# Nanobody design against bacterial MutS

The target is the bacterial DNA mismatch repair protein MutS.

Target sequence: MGGESSSNKPAAGAVVLPVDGLLDLHQFAPADIPAVVPAYLEACREKGILEVRIVHGKGRGILRRGLLALLERLPEVVAVRPAGPGRGSWGAVIVTMRPAPRA

Starting nanobody, numbered sequentially along the chain: QVQLVESGGGLVQAGGSLRLSCAASGFDLEVWRMEWYRQAPGKEREGVDDSAGSGHGTRYADSVKGRFTISRDNAKNTVYLQMNSLKPEDTAVYYCNVWRLDGKDRLEIYWGQGTQVTVSA

This is the structural model for those sequences.
Amino acid sequence: MGGESSSNKPAAGAVVLPVDGLLDLHQFAPADIPAVVPAYLEACREKGILEVRIVHGKGRGILRRGLLALLERLPEVVAVRPAGPGRGSWGAVIVTMRPAPRA
Amino acid sequence: QVQLVESGGGLVQAGGSLRLSCAASGFDLEVWRMEWYRQAPGKEREGVDDSAGSGHGTRYADSVKGRFTISRDNAKNTVYLQMNSLKPEDTAVYYCNVWRLDGKDRLEIYWGQGTQVTVSA
């Protein structure tokens, strides 16, 4: 059991994630999502991964709504749809992005 | 050990200015992207700008365009957010985060605890 889940105070944080098109938000506090999600999507885009599954958890309408609002503000995101049924579909979304500009 | 420390927040009158700092230790900012974002009470977090280290350039949210400017001082390992013509709706906790793609296989992300900005009418 992680002890951090019992604290409501904002905290600095750090994470190292594999960039493979799957981002599981269960391991993050809700307050950390705006730091993690945009960076993960941009990293995916730079690797040419333009479709990303983000797992946020079932039954968390406020969290899901906050995630969708965040994604709507990202200019690199062109579509967001629910993941398919069965494999965490109600607790995940599929994000489609425009390609990164060529340098 | 990598750390980020935001500072420079406080109480300011509408129309005033503040300069926020995000000082980094334990890594060289030159190759890392830095982003500022904010969260007001009862609202979603909103990205206000970013500062790409890889040549993507700096973009500002429409709500702050023309009023906020990001700059970097790589010698001090610090990024600044200059906020001018402040409005009460700019009241929020401001956060910076940094990230980089290490060898294209791993994403490293660090973020600070935030600094409060309060703009009184």

All structures and outcomes here are computed rather than measured, and real binding may differ.

1. Status of R106A/Y110D: predicted affinity diminished versus the starting design, which remains the template. In the binder's CDR3, Arg106 rests against target Val16, whereas Ala106 only grazes that strand. Binder Asp110 keeps the tyrosine's contact with target Ala14 and adds Gly13. Elsewhere, binder Asn97 loses its hydrogen bond to the backbone of target Ala35. Reduced cover over the nonpolar strand may explain the decline, though either swap could be responsible.

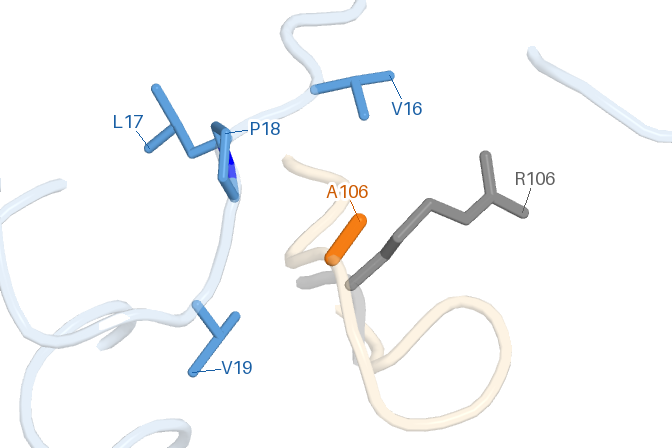
R106A beside target Val16, Leu17, Pro18 and Val19, with the old side chain gray, the new one orange and target residues blue. In every panel, a dashed line is a polar contact in that particular model; some don't hold up in repeat predictions, and the text doesn't count them.

2. D50S/I109L is evaluated, and the result is predicted to bind more tightly than the template. Binder Leu109, like the isoleucine, forms a backbone hydrogen bond with target Val15 and sits against Val15, Val36 and Ala39. Binder position 50, in CDR2, has no lasting target contact before or after. Binder Leu101 newly reaches target Ala43, while binder Arg33 loses its salt bridge to target Glu42. These contacts do not clearly explain the gain. Both swaps enter the template.

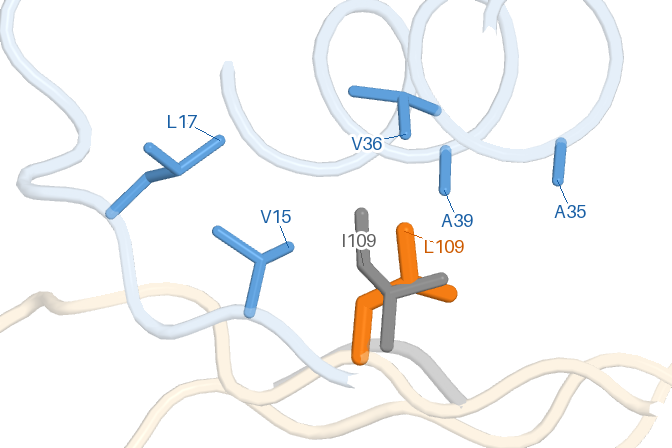
I109L among target Val15, Leu17, Ala35, Val36 and Ala39.

3. With G55Y/L109P, predicted affinity will probably fall sharply. The variant cannot be placed reliably on the target. In the template, binder Gly55 only brushes target Arg45 and Pro101, while binder Leu109 pairs its backbone with target Val15. Proline lacks an amide hydrogen and plausibly disrupts this strand pairing, although the bulky tyrosine in CDR2 may also interfere. The template stands.

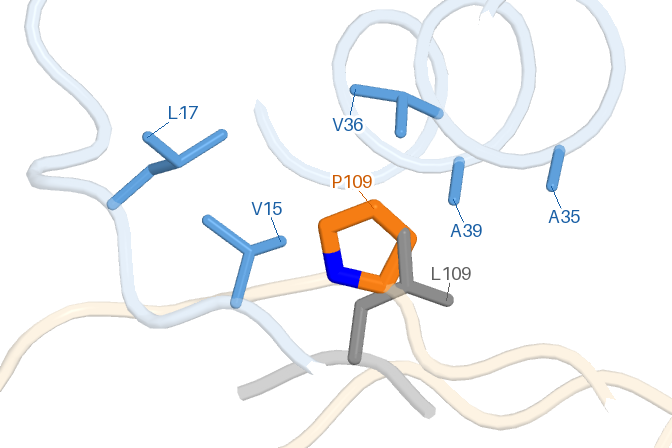
L109P laid onto the template's pose, near target Val15, Leu17, Val36 and Ala39.

4. Status of S54G/R106Y: predicted affinity roughly retained from the template. Binder Tyr106 lies against target Val16 and Pro18 as the arginine does, but gives up Leu17. Binder position 54 holds no steady contact as serine or glycine. An aromatic ring and the aliphatic stem of arginine seem to cover this strand about equally well. Neither swap is carried forward.

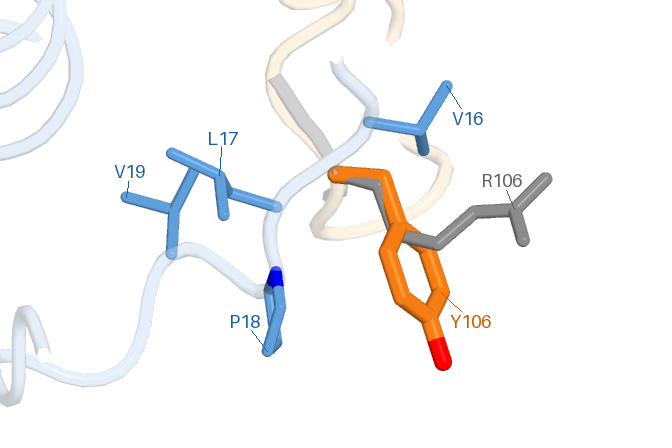
R106Y beside target Val16, Leu17, Pro18 and Val19.

5. N97F/R106Y is evaluated, and the variant is modelled as a tighter binder than the template. At the base of CDR3, binder Asn97 scarcely reaches target Ala35, whereas Phe97 covers Ala35 and Ala39 on the helix. Binder Tyr106 again meets target Val16 and Pro18. The nanobody shifts, and its framework Arg45 gains a salt bridge to target Asp32. Since R106Y makes little difference alongside S54G, the likelier contributor is Phe97, whose ring suits the flat, nonpolar alanine patch. Both swaps join the template.

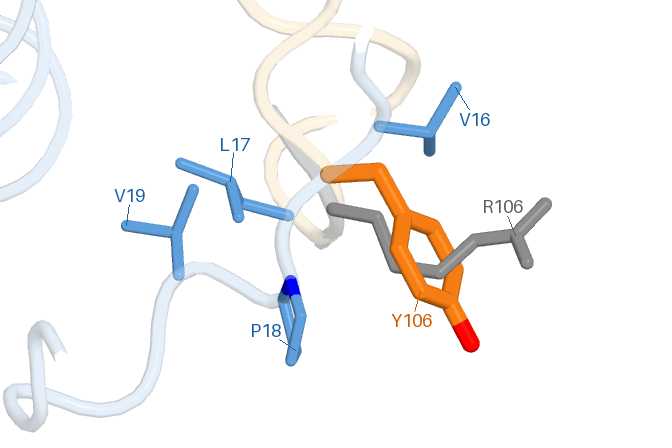
R106Y along the target stretch from Val16 to Val19.

6. With S54G/L109F, affinity is expected to stay about the same. Binder Phe109 keeps the leucine's backbone bond and packing with target Val15 and extends to Phe28 and Val36. Binder Gly54 loses the serine's faint contacts. As the nanobody repositions, its Arg45 and Trp111 lose their salt bridge and packing, respectively, with target Asp32, which may offset the added nonpolar contact. The template is unchanged.

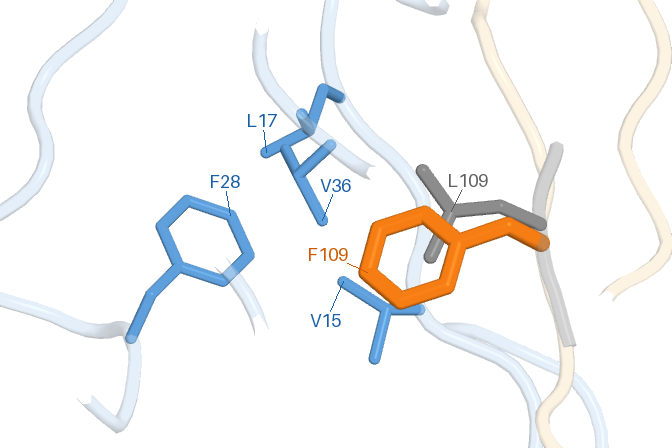
L109F among target Val15, Leu17, Phe28 and Val36.

7. Status of F97L/R100L: predicted affinity greatly diminished versus the template. Binder Leu97 only skims target Ala35 and no longer reaches Ala39. Binder position 100 has no stable target contact in either form. The pose moves, separating binder Tyr37 from target Pro34 and binder Leu101 from target Val19. Leucine may be too small to replace the ring, and R100L could act indirectly through the shape of CDR3. Both swaps are dropped.

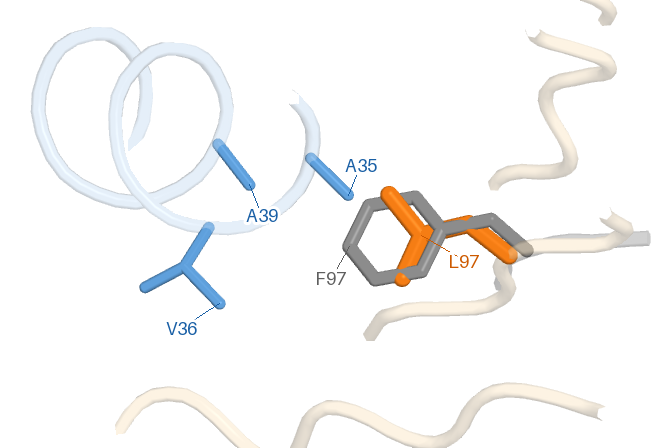
F97L facing target Ala35, Val36 and Ala39.

8. F97L/K104E is evaluated, and the result is a looser predicted binder than the template. Binder Leu97 holds target Ala35 but loses Ala39. Binder position 104 hydrogen-bonds to target Lys47 through its backbone, a link that survives the charge reversal. The nanobody settles differently, without the salt bridge from its Arg45 to target Asp32. Poorer coverage of the helix is again a plausible cause. The template stays.

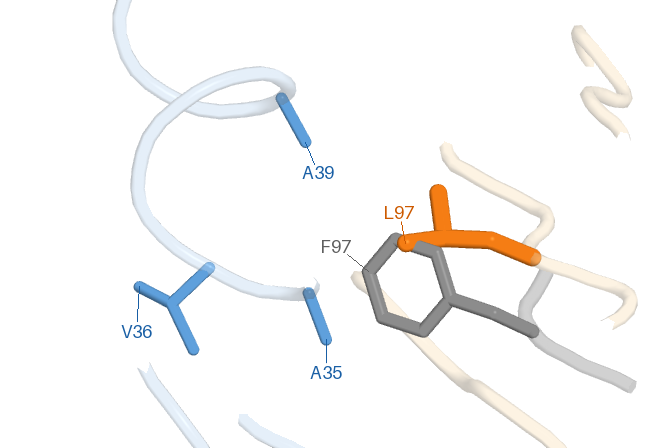
F97L beside target Ala35, Val36 and Ala39.

9. With L107S/L109F, affinity is expected to drop steeply. No dependable binding arrangement emerges. In the template, binder Leu107 pairs its backbone with target Leu17 and tucks its side chain among Leu17, Ala39 and Tyr40, between strand and helix. A small, polar serine would leave that hydrophobic space unfilled. Because L109F, beside target Val15, is tolerated in variant 6, L107S is the stronger suspect. Neither is kept.

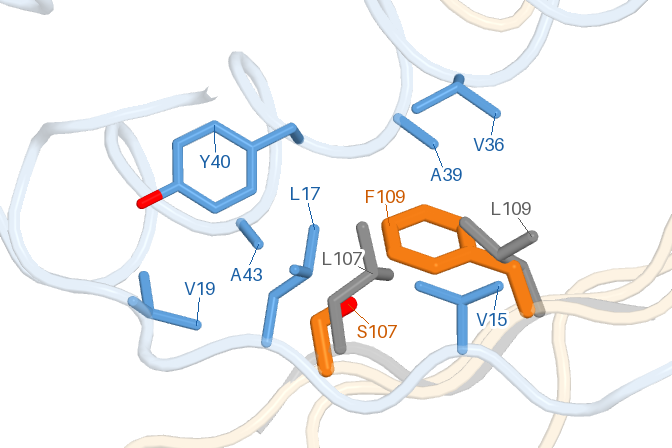
L107S/L109F with target Val15, Leu17, Val36, Ala39, Tyr40 and Ala43.

10. Status of D105W/L107Y: computed affinity far below the template's. The variant's position on the target is uncertain, so only the old contacts offer clues. Binder Asp105 makes a backbone bond with target Val19 and a salt bridge with Lys47, and tryptophan cannot supply that charge. Binder Tyr107 might push a hydroxyl into the nonpolar site near target Leu17. Either could be costly, and the template is retained.

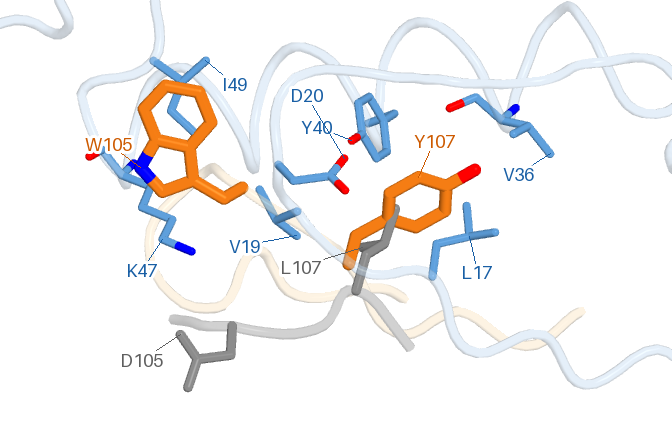
D105W/L107Y laid onto the template's pose, near target Leu17, Val19, Tyr40 and Lys47.

11. F97L/E108A is evaluated, and the variant is predicted to bind more loosely than the template. Binder Leu97 again touches target Ala35 without spanning to Ala39. Binder Glu108 leans on target Val16, a contact that Ala108 trades for a glancing approach to Val15. The pose changes, and binder Tyr37 leaves target Pro34. Each swap trims a packing side chain, so both may contribute. Neither is adopted.

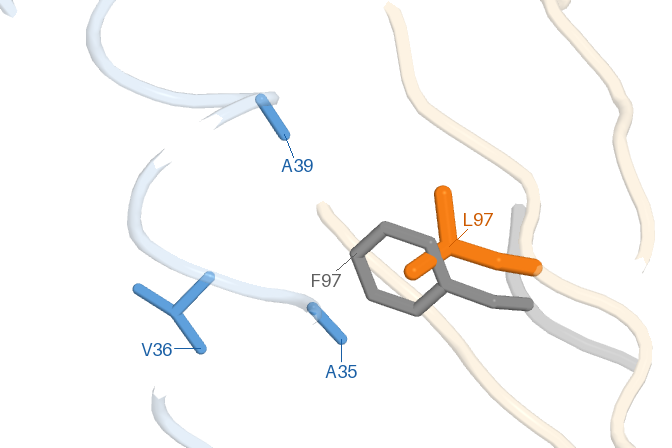
F97L opposite target Ala35, Val36 and Ala39.

12. With F97N/D105G, modelled affinity will probably decrease. Binder Asn97 makes only marginal contact with target Ala35, where the phenylalanine covers Ala35 and Ala39. Binder Gly105 preserves the backbone bond to target Val19 but forfeits the salt bridge to Lys47. The nanobody shifts and its Trp111 picks up target Ala12 and Gly13, apparently too little to compensate. The template holds.

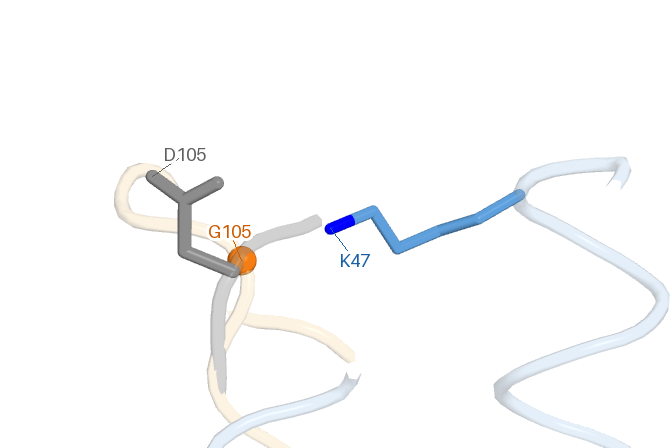
D105G beside target Lys47.

13. Status of F97K/R100P: expected affinity severely diminished versus the template. The complex has no trustworthy predicted geometry. Binder Lys97 would bring a charge to the nonpolar patch at target Ala35 and Ala39. Binder Arg100 has no steady target contact, but a proline there could distort CDR3. These explanations cannot be separated, and both swaps are discarded.

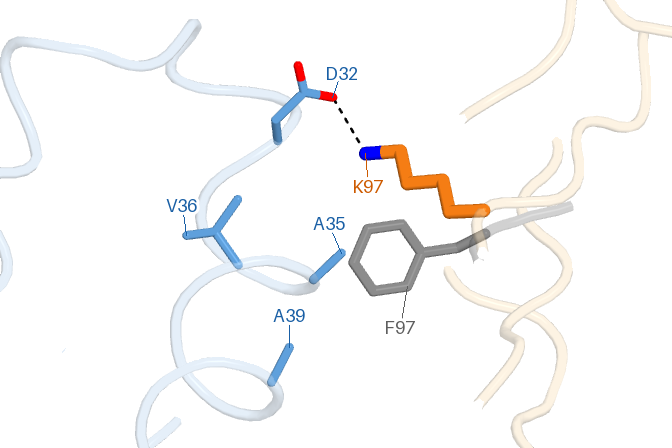
F97K near target Asp32, Ala35, Val36 and Ala39.

14. L107I/Y110G is evaluated, and the result is predicted to bind far more loosely than the template. It finds no convincing seat on the target. Isoleucine is hydrophobic like binder Leu107, but branches closer to the backbone and may fit poorly among target Leu17, Ala39 and Tyr40. Glycine removes the side chain that binder Tyr110 presents near target Ala14 and may make the paired strand too flexible. The cause is unresolved, and the template remains.

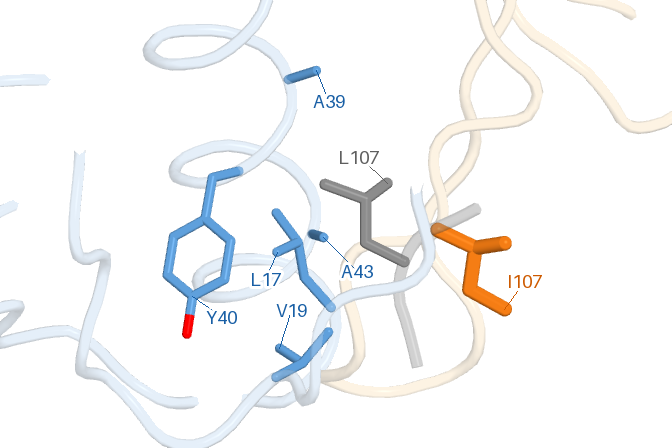
L107I laid onto the template's pose, among target Leu17, Val19, Ala39, Tyr40 and Ala43.

15. With L107E/Y110N, a large fall in affinity is expected. Here too, the variant cannot be positioned with confidence. Binder Glu107 would bury a carboxylate where leucine meets target Leu17, Ala39 and Tyr40, probably at a high cost in lost hydration. Binder Asn110 also gives up the aromatic ring beside target Ala14. Neither swap is carried forward.

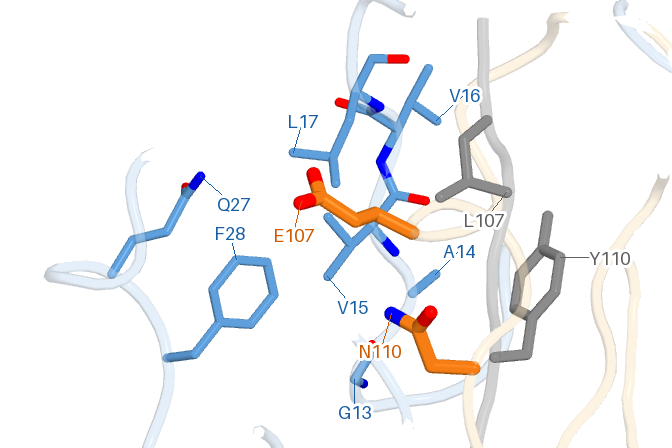
L107E/Y110N laid onto the template's pose, with target Gly13 through Leu17, Gln27 and Phe28.

16. Status of L101V/L107F: predicted affinity improved over the template. Binder Phe107 keeps the backbone bond to target Leu17 and the packing against Leu17, Ala39 and Tyr40, and adds Ala43. Binder Val101 touches target Val19 and Ala43, as the leucine does. Nearby, binder Trp99 gains target Ala43 and binder Leu109 gains target Phe28. A wholly nonpolar ring may fill the groove better, perhaps with the smaller valine making room, but neither swap is tested alone. Both enter the template.

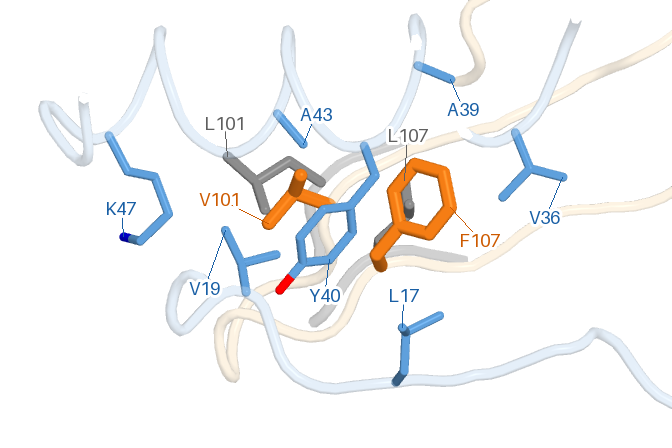
L101V/L107F among target Leu17, Val19, Ala39, Tyr40 and Ala43.

17. V101N/D105E is evaluated, and the variant is modelled as a looser binder than the template. Binder Asn101 stays against target Ala43 and hydrogen-bonds to its backbone, but loses Val19. Binder Glu105 keeps the backbone bond with target Val19, yet loses the packing and salt bridge with Lys47 as the pose shifts. Side-chain length may matter as well as charge here, and the new hydrogen bond seems not to repay the losses. The template is kept.

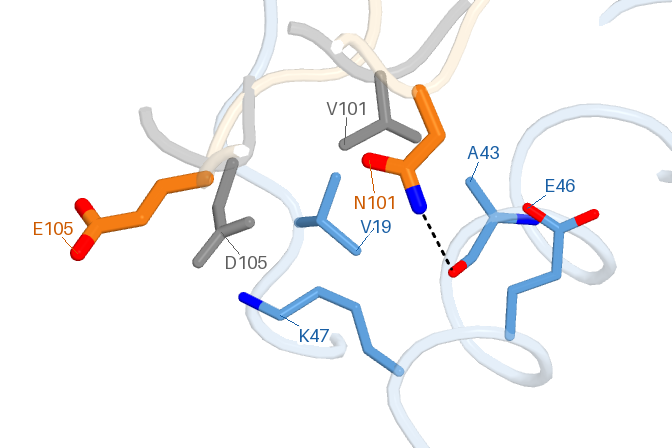
V101N/D105E with target Val19, Ala43, Glu46 and Lys47.

The best design overall is variant 16, which carries D50S/N97F/L101V/R106Y/L107F/I109L and is predicted to bind far better than the starting nanobody.

Final sequence: QVQLVESGGGLVQAGGSLRLSCAASGFDLEVWRMEWYRQAPGKEREGVDSSAGSGHGTRYADSVKGRFTISRDNAKNTVYLQMNSLKPEDTAVYYCFVWRVDGKDYFELYWGQGTQVTVSA

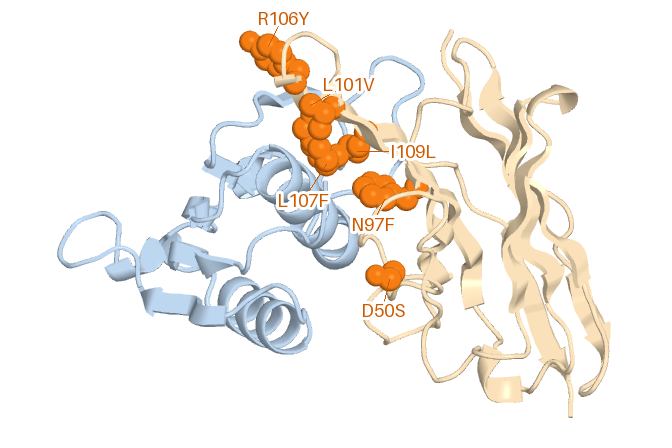
The final complex, with the target pale blue, the binder pale orange and side chains that differ from the start as orange spheres.

The predictions favor a binder whose CDR3 runs alongside the target strand, with the backbones of binder positions 105, 107 and 109 bonded to target Val19, Leu17 and Val15, respectively. Hydrophobic side chains then fill the groove between that strand and the helix. Binder position 107 does best as phenylalanine, in combination with valine at 101, and also accepts leucine. At binder position 109, leucine and phenylalanine appear comparable.

Along the target helix, the predictions favor binder Phe97 over target Ala35 and Ala39, followed by binder Trp99 and a nonpolar residue at 101 around target Ala43. Salt bridges border this core: binder Asp105 to target Lys47, binder Arg33 to target Glu46, and binder Arg45 to target Asp32. On the strand side, the favored designs keep substantial side chains at binder positions 106, 108 and 110, covering target Pro18, Val16 and Ala14.

The predictions disfavor variants with proline at binder position 109; serine, glutamate, tyrosine or isoleucine at 107; leucine, asparagine or lysine at 97; or asparagine at 101. Variants that replace binder Arg100, Asp105 or Tyr110 also fare worse. Because every swap comes with a partner, these preferences are inferences, firmest where they recur with different partners, as they do for keeping the aromatic ring at binder position 97.